Design review of a minibinder against Roseibium alexandrii uridine/cytidine kinase

The target was uridine/cytidine kinase from Roseibium alexandrii, possibly a single domain of it.

Target sequence: MLVLITGASCSGKTSFARNLSAVQPYQLDLYDGVETLLPELETRHPDAEGSVVIEGLLSGSVSASRELIERCDCVIVLQTPITIRLLRSLRRDGISGWIRFIRNEFAWSRYCAPLLKPSETTVPIRHVSWQPERVGPA

Starting binder: MEDEFKFDFDDDIEGLKEDVEEYLEELKDDNGPEEVIKKIILKVALKILEFAGDKKKAEKIKDKFVKYIEKMAKNRGSIDVKEFLDFLEDI

Co-folded model of the target and the binder:
Amino acid sequence: MLVLITGASCSGKTSFARNLSAVQPYQLDLYDGVETLLPELETRHPDAEGSVVIEGLLSGSVSASRELIERCDCVIVLQTPITIRLLRSLRRDGISGWIRFIRNEFAWSRYCAPLLKPSETTVPIRHVSWQPERVGPA
Amino acid sequence: MEDEFKFDFDDDIEGLKEDVEEYLEELKDDNGPEEVIKKIILKVALKILEFAGDKKKAEKIKDKFVKYIEKMAKNRGSIDVKEFLDFLEDI
């Protein structure tokens, strides 16, 4: 079972992914684009018998990102309000967090979100709404 | 040509400023609630980038905006646009 947990910057992806999986999730920001993650998945999980969780923002080639999405049994999209996400970024990284947030917001709206439209994939997509005390499964 | 999107964190402040200005232009006629908030956040980002050589002033702008964001979180996440524009005039 392969699950992608994604969402705009600072939506709580890492925390949500760790609460979902007993095994440490794959973190997309540790890879140079999705195309560098795909070979590792094929080597380590050729027949996906266990639970595999991947979290992060899609990046790299469009074809690699589409391939990853189509391999998933489900994609979870965290819908944390932009004001809360910015606040998290600023508290974590200060002004550098603001710059990173803006670049990631551009990446989310121009690249990641379009790949997850119903017209672009048949994989089940679940949207998780933000709650004031926590971000987690509905 | 493959539409390859990479997170290339370029430290070029002028390049980032141009990207933000382009994004604001794309949103110019979008007046949905979330798009209005995005425009405000991007305008504050431009102010911070204009003072990239003055870290103390950039931090002051950031700290003032954080106060508004905390207030918005208490008020269902909405931004008071007039109050925010007054903030921009003070800097």

All structures and binding outcomes described here came from computation, and none was measured.

The first variant combined Phe5Met, Phe9His and Ala73Arg. Neither phenylalanine had a steady target contact, and Ala73 only grazed the target's Ile84. The set was predicted to be neutral. Arg73 packed against Ile84 to no evident benefit, and the starting design remained the incumbent, the best design so far.

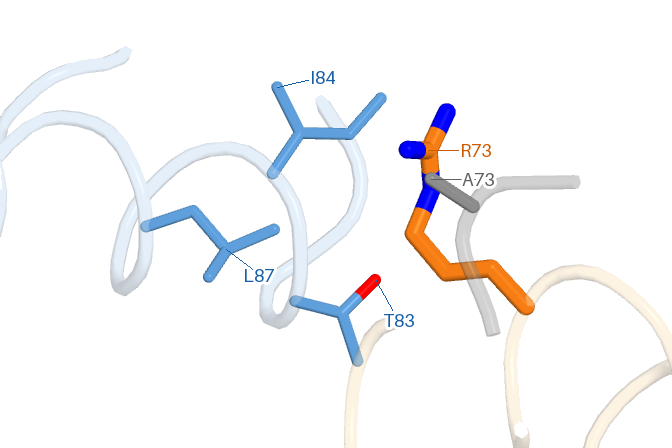
Ala73Arg near target Thr83, Ile84 and Leu87, with the old side chain gray, the new one orange and target residues blue. Each close-up shows one of several predicted models, with close polar atoms joined by dashes; the text goes by what most predictions agree on, which may be fewer bonds.

Next came Ala45Leu, Ile48Val and Asp63Asn. Ala45 had touched the target's Trp98 and Ile102, Ile48 had touched Trp98, and Asp63 had no lasting contact. Predicted affinity rose, and this variant became the incumbent. Leu45 lay against Trp98, Val48 against Ile95 and Trp98, and Asn63 made no contact. The second helix may have fitted this hydrophobic patch better, though no edit was tested alone.

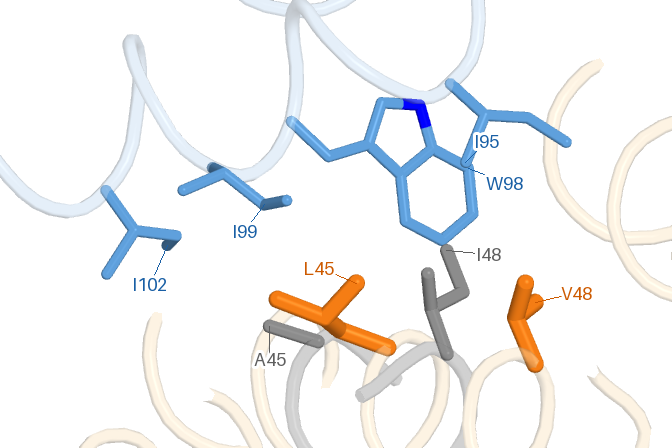
Ala45Leu and Ile48Val with target Ile95, Trp98, Ile99 and Ile102.

Gly77Asp replaced a loop glycine that had no steady contact. It was predicted to stabilize the complex greatly and was carried forward. Asp77 hydrogen-bonded to and packed against the target's Thr83, which binder Ile37 now reached too. The gain belonged to this edit, plausibly because the carboxylate gave the threonine a polar partner.

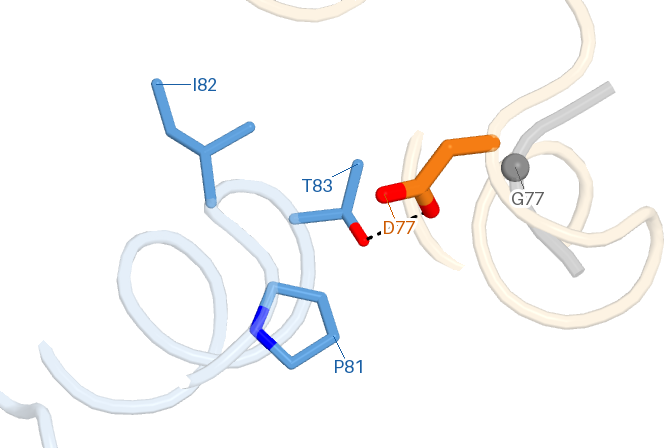
Gly77Asp with target Pro81, Ile82 and Thr83.

Asp11Glu, Val44Gly, Ala58Val and Lys62Tyr were made together. Asp11 had been out of contact; on the target, Val44 had met Trp98, Ala58 had brushed Ile95, and Lys62 had lain along Gly94, Ile95 and Trp98. The combination was predicted to be beneficial and became the incumbent. Glu11 packed on Ile99 and formed a salt bridge with Arg103, Val58 packed on Ile95, and Gly44 hardly reached Trp98. Tyr62 kept the lysine's contacts and added Leu90, including a hydrogen bond to its backbone. Fuller hydrophobic coverage and the new charge pair may both have helped.

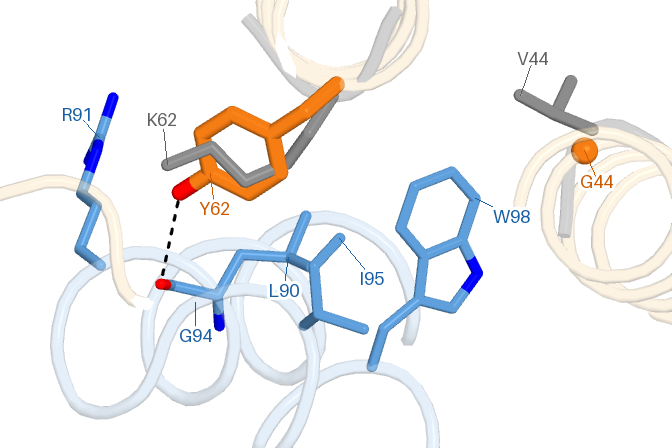
Lys62Tyr and Val44Gly with target Leu90, Gly94, Ile95 and Trp98.

Tyr23Lys replaced a ring that rested on the target's Ile102, Phe106 and Arg110. Predicted affinity held level, and the incumbent stayed. Lys23 still touched Phe106 but brought a like charge close to Arg110, and binder Lys38 lost its salt bridge to target Glu105. Neither the ring nor that bridge appeared essential.

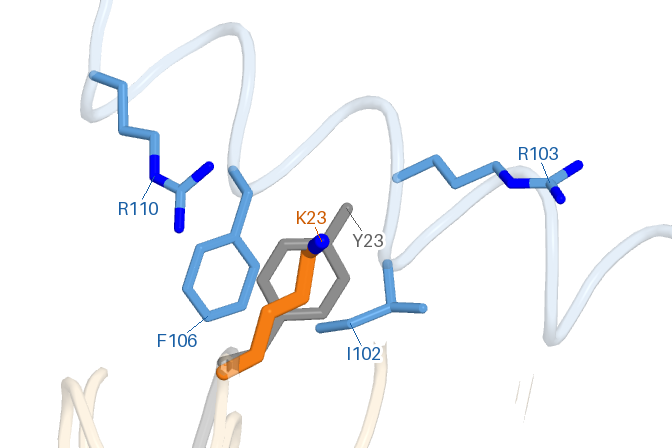
Tyr23Lys with target Ile102, Phe106 and Arg110.

The next variant carried Phe9Leu, Glu26Lys and Ile41Tyr. In the incumbent, Phe9 covered the target's Ile95 and Ile99, Glu26 touched Phe106 and paired with Arg110, and Ile41 packed on Ile82, Leu86 and Ile102. Predicted affinity fell sharply, and the edits were dropped. Leu9 and Lys26 made no steady contact, while Tyr41 left Ile82 and gained packing on Trp98 and Phe101. Reversing a charge beside Arg110, losing the ring at 9 or crowding position 41 could each have contributed.

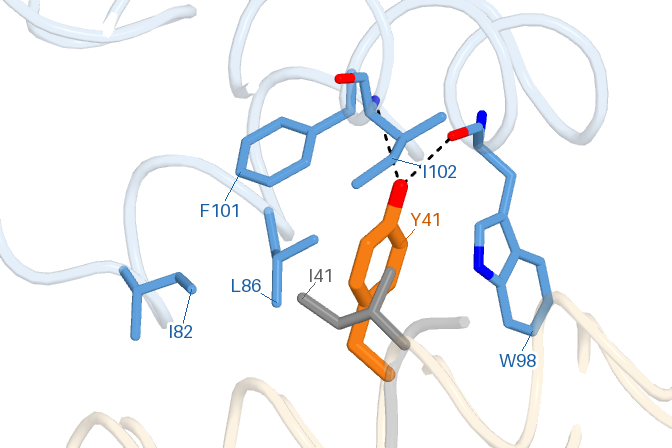
Ile41Tyr with target Ile82, Leu86, Trp98, Phe101 and Ile102.

Glu2Asp, Phe5Leu, Phe65His and Ile69Val followed. Glu2 had no partner; Phe5 now touched the target's Ile95, Phe65 touched Leu86, Leu90 and Trp98, and Ile69 touched Thr83, Leu86 and Leu87. The edits were predicted to be neutral and were not kept. Asp2 and Leu5 were out of contact, His65 retained only Trp98, and Val69 kept the isoleucine's partners. The third helix apparently tolerated some trimming.

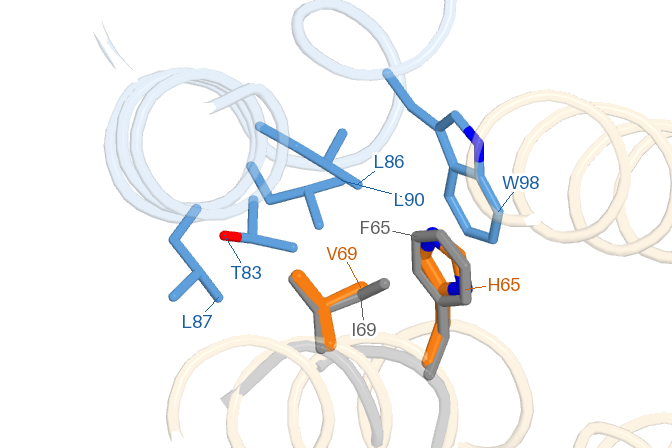
Ile69Val and Phe65His with target Thr83, Leu86, Leu87, Leu90 and Trp98.

Another variant joined Tyr23Phe, Glu26Ala, Leu45Ile and Val58Tyr. Tyr23 and Glu26 had both engaged the target's Phe106 and Arg110, Leu45 had by now spanned Trp98, Ile99 and Ile102, and Val58 had touched Ile95. The set was predicted to destabilize the complex severely and was discarded. Phe23 shifted to Glu105 and Phe106, Ala26 lost the salt bridge, Ile45 lost Ile99, and Tyr58 only skimmed Ile95. Binder Glu11 also parted from Arg103. Lost charge pairs and poorer hydrophobic fit probably shared the blame.

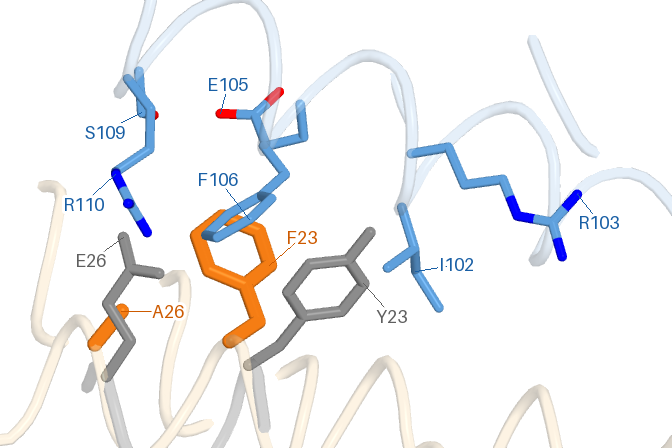
Tyr23Phe and Glu26Ala with target Ile102, Glu105, Phe106 and Arg110.

Glu4Pro, Ile13Val and Val81Met altered residues with no steady target contact. Predicted affinity was essentially unchanged, so the incumbent stood. Pro4 just brushed the target's Asp93, Gly94 and Ile95, and Val13 and Met81 stayed clear, presumably leaving little to gain or lose.

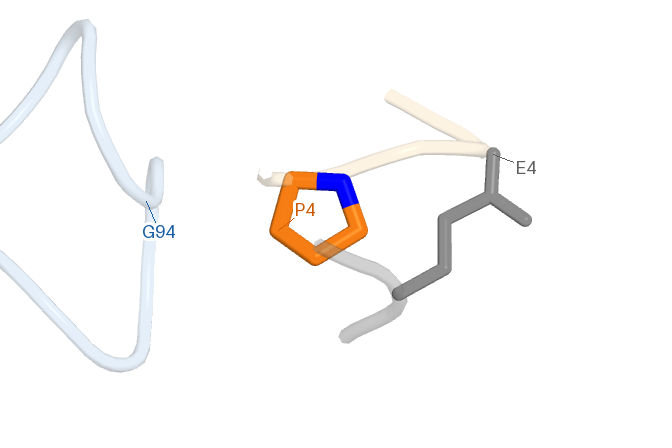
Glu4Pro near target Gly94, with the old binder laid onto the new pose.

Lys6Arg changed a loop residue that packed on the target's Asp93 and formed a backbone-to-backbone hydrogen bond with Ile95. The edit was predicted to be neutral and was set aside. Arg6 kept that bond, touched Gly94 and hydrogen-bonded to the backbone of Arg91. The new bond may merely have offset the lost Asp93 contact.

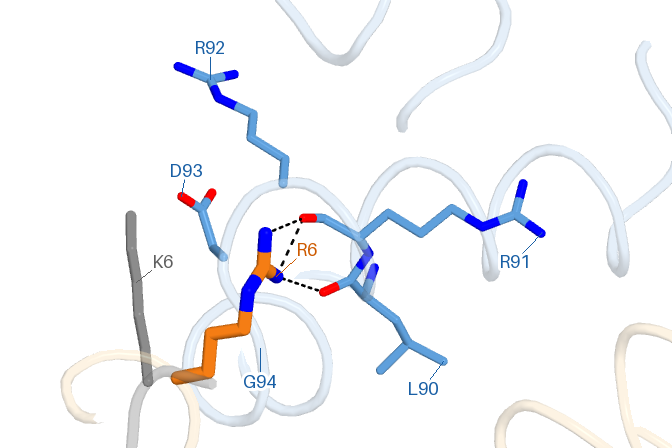
Lys6Arg with target Arg91, Asp93 and Gly94.

Leu16Gln, Leu27Val and Phe65Val came next. Leu16 had packed on the target's Ile99, Leu27 on Phe106, and Phe65 on Leu86, Leu90 and Trp98. The variant was predicted to be deleterious and was dropped. Gln16 disengaged, Val27 kept Phe106, Val65 held only Trp98, and binder Glu11 lost Ile99 and Arg103. Since His65 had shed the same contacts in a neutral variant, uncovering Ile99 seemed the likelier cause, though valine's smaller size at 65 may have mattered.

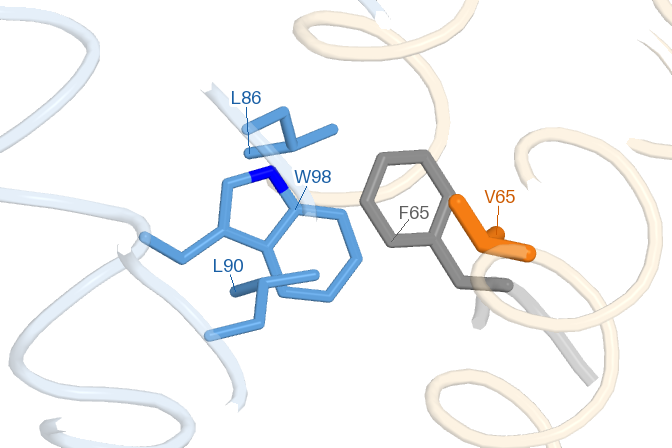
Phe65Val with target Leu86, Leu90 and Trp98.

Leu16Ala was then combined with Ile37Val and Ile41Gln. Leu16 had covered the target's Ile99, Ile37 had touched Ile82, and Ile41 had packed on Ile82, Leu86 and Ile102, with its backbone hydrogen-bonded to Trp98. Predicted affinity fell steeply, and the incumbent remained. Ala16 made no contact and Val37 kept Ile82. Gln41 gained Phe101 but lost Ile82 and the hydrogen bond, and binder Glu11 again disengaged. A polar amide among hydrophobic residues was probably costly, as was exposing Ile99.

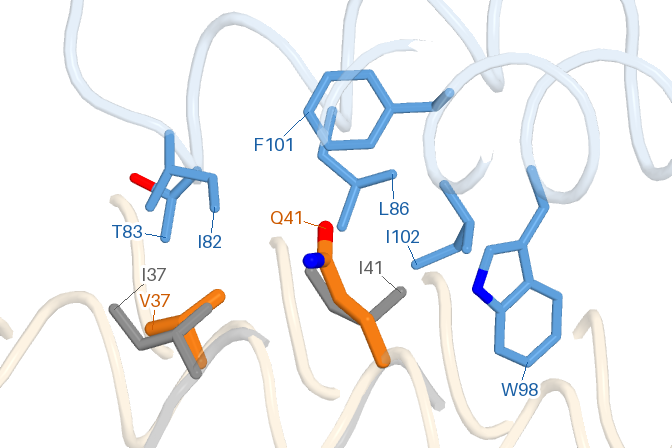
Ile41Gln and Ile37Val with target Ile82, Leu86, Trp98, Phe101 and Ile102.

Lys38Gln, Leu45Tyr and Phe65Ala were tried together. Lys38 had touched the target's Ile82 and paired with Glu105, while Leu45 and Phe65 had both packed around Trp98. They were predicted to destabilize the complex greatly and were not adopted. Gln38 lost the salt bridge, Ala65 kept only Trp98, and Tyr45 retained the leucine's partners, but binder Glu11 and Leu16 came off Ile99. The bulky tyrosine may have displaced them while alanine left a cavity.

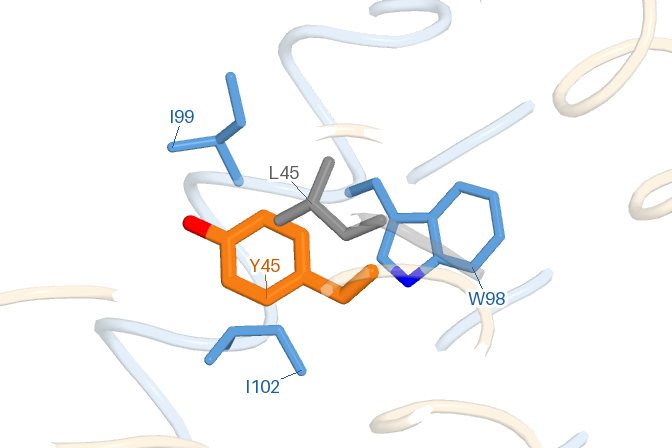
Leu45Tyr with target Trp98, Ile99 and Ile102.

Phe5Met, now on its own, replaced a ring touching the target's Ile95. Predicted affinity stayed about level, as the incumbent stayed in place. Met5 had no steady contact, suggesting that the ring contributed little.

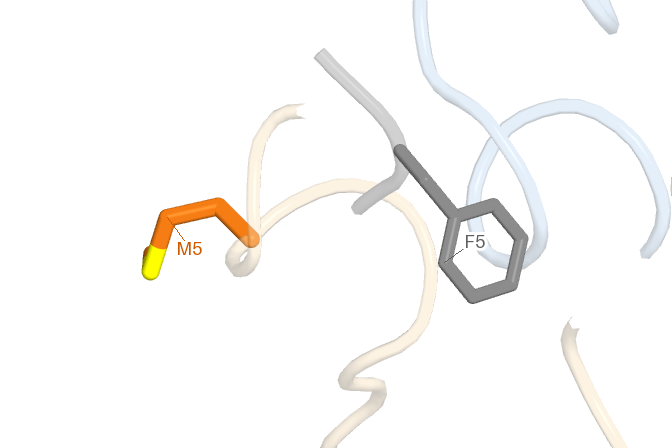
Phe5Met, with no target residue close enough to be drawn.

A further variant carried Phe5Trp, Phe9Trp, Glu26Asn and Val48Met. Phe5, Phe9 and Val48 had all touched the target's Ile95, with Phe9 also on Ile99 and Val48 on Trp98; Glu26 had paired with Arg110. The set was predicted to be deleterious and was discarded. Both tryptophans and Asn26 were out of contact, while Met48 kept the valine's partners. Given the tolerance at position 5, the losses at 9 and 26 were the more plausible causes.

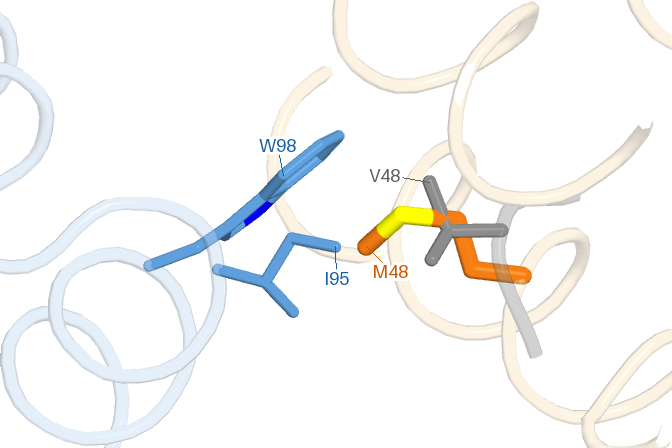
Val48Met with target Ile95 and Trp98.

Tyr62Phe removed the hydroxyl from a residue hydrogen-bonded to the backbone of the target's Leu90. It was predicted to be neutral and was not kept. Phe62 still packed on Leu90, Gly94, Ile95 and Trp98, implying that any benefit at this position came mainly from the ring.

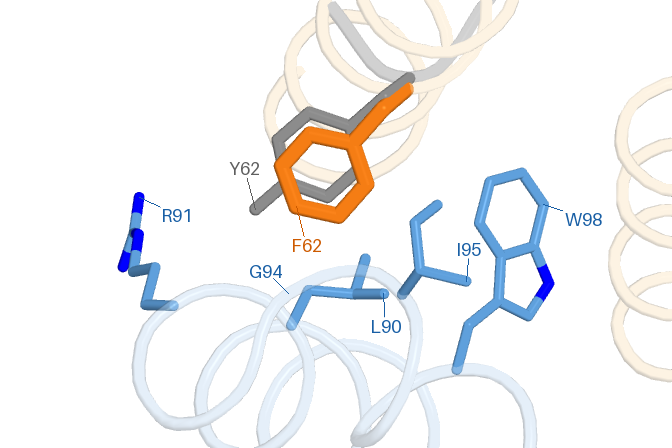
Tyr62Phe with target Leu90, Gly94, Ile95 and Trp98.

Ala73Glu lengthened a residue that grazed the target's Thr83, Ile84 and Leu87. Predicted affinity did not appreciably move, and the incumbent was retained. Glu73 packed on Thr83 and Ile84, but as with arginine earlier, extra contact here seemed to add little.

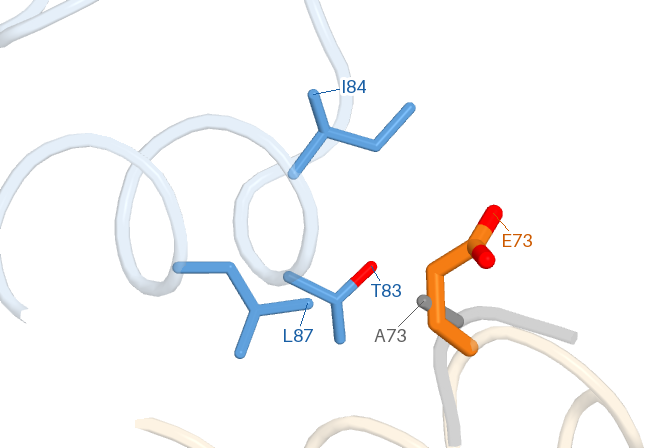
Ala73Glu with target Thr83, Ile84 and Leu87.

The best design overall was the fourth variant, carrying Asp11Glu, Val44Gly, Ala45Leu, Ile48Val, Ala58Val, Lys62Tyr, Asp63Asn and Gly77Asp. Its interface was modelled with confidence, and its predicted affinity was far above that of the start.

Final binder: MEDEFKFDFDEDIEGLKEDVEEYLEELKDDNGPEEVIKKIILKGLLKVLEFAGDKKKVEKIYNKFVKYIEKMAKNRDSIDVKEFLDFLEDI

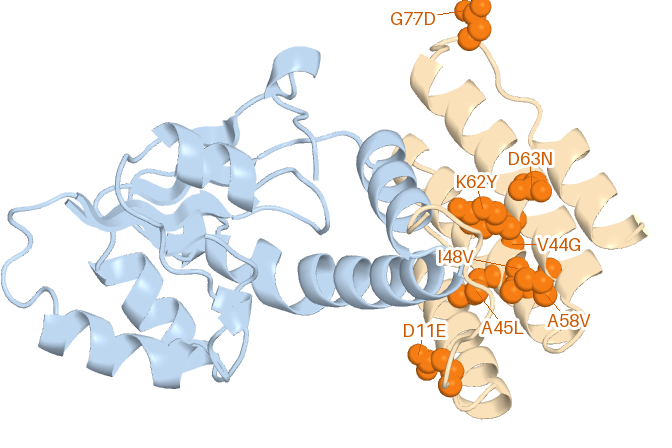
The whole final complex, with the target pale blue, the binder pale orange and side chains that differ from the start as orange spheres.

The predictions favored close hydrophobic coverage of the target's Ile82, Leu86, Leu90, Ile95, Trp98, Ile99 and Ile102. On the binder, that meant medium aliphatic side chains at Leu16, Ile41 and Leu45, valines at 48 and 58, and rings at 9, 62 and 65. Around this patch they favored Glu11 and Glu26 opposite the target's Arg103 and Arg110. Asp77 gave the only large predicted gain traceable to a single edit, although its Thr83 contact was not steady in the final model, leaving the mechanism uncertain. Binder positions 5, 23 and 73 tolerated varied substitutions.

The predictions disfavored variants that put small or polar residues at 16, tyrosine or glutamine at 41, isoleucine or tyrosine at 45, or valine or alanine at 65, as well as those that removed the acid at 26 or, once it had engaged the target, Phe9. All of those edits came in combinations, so their individual costs remained inferences.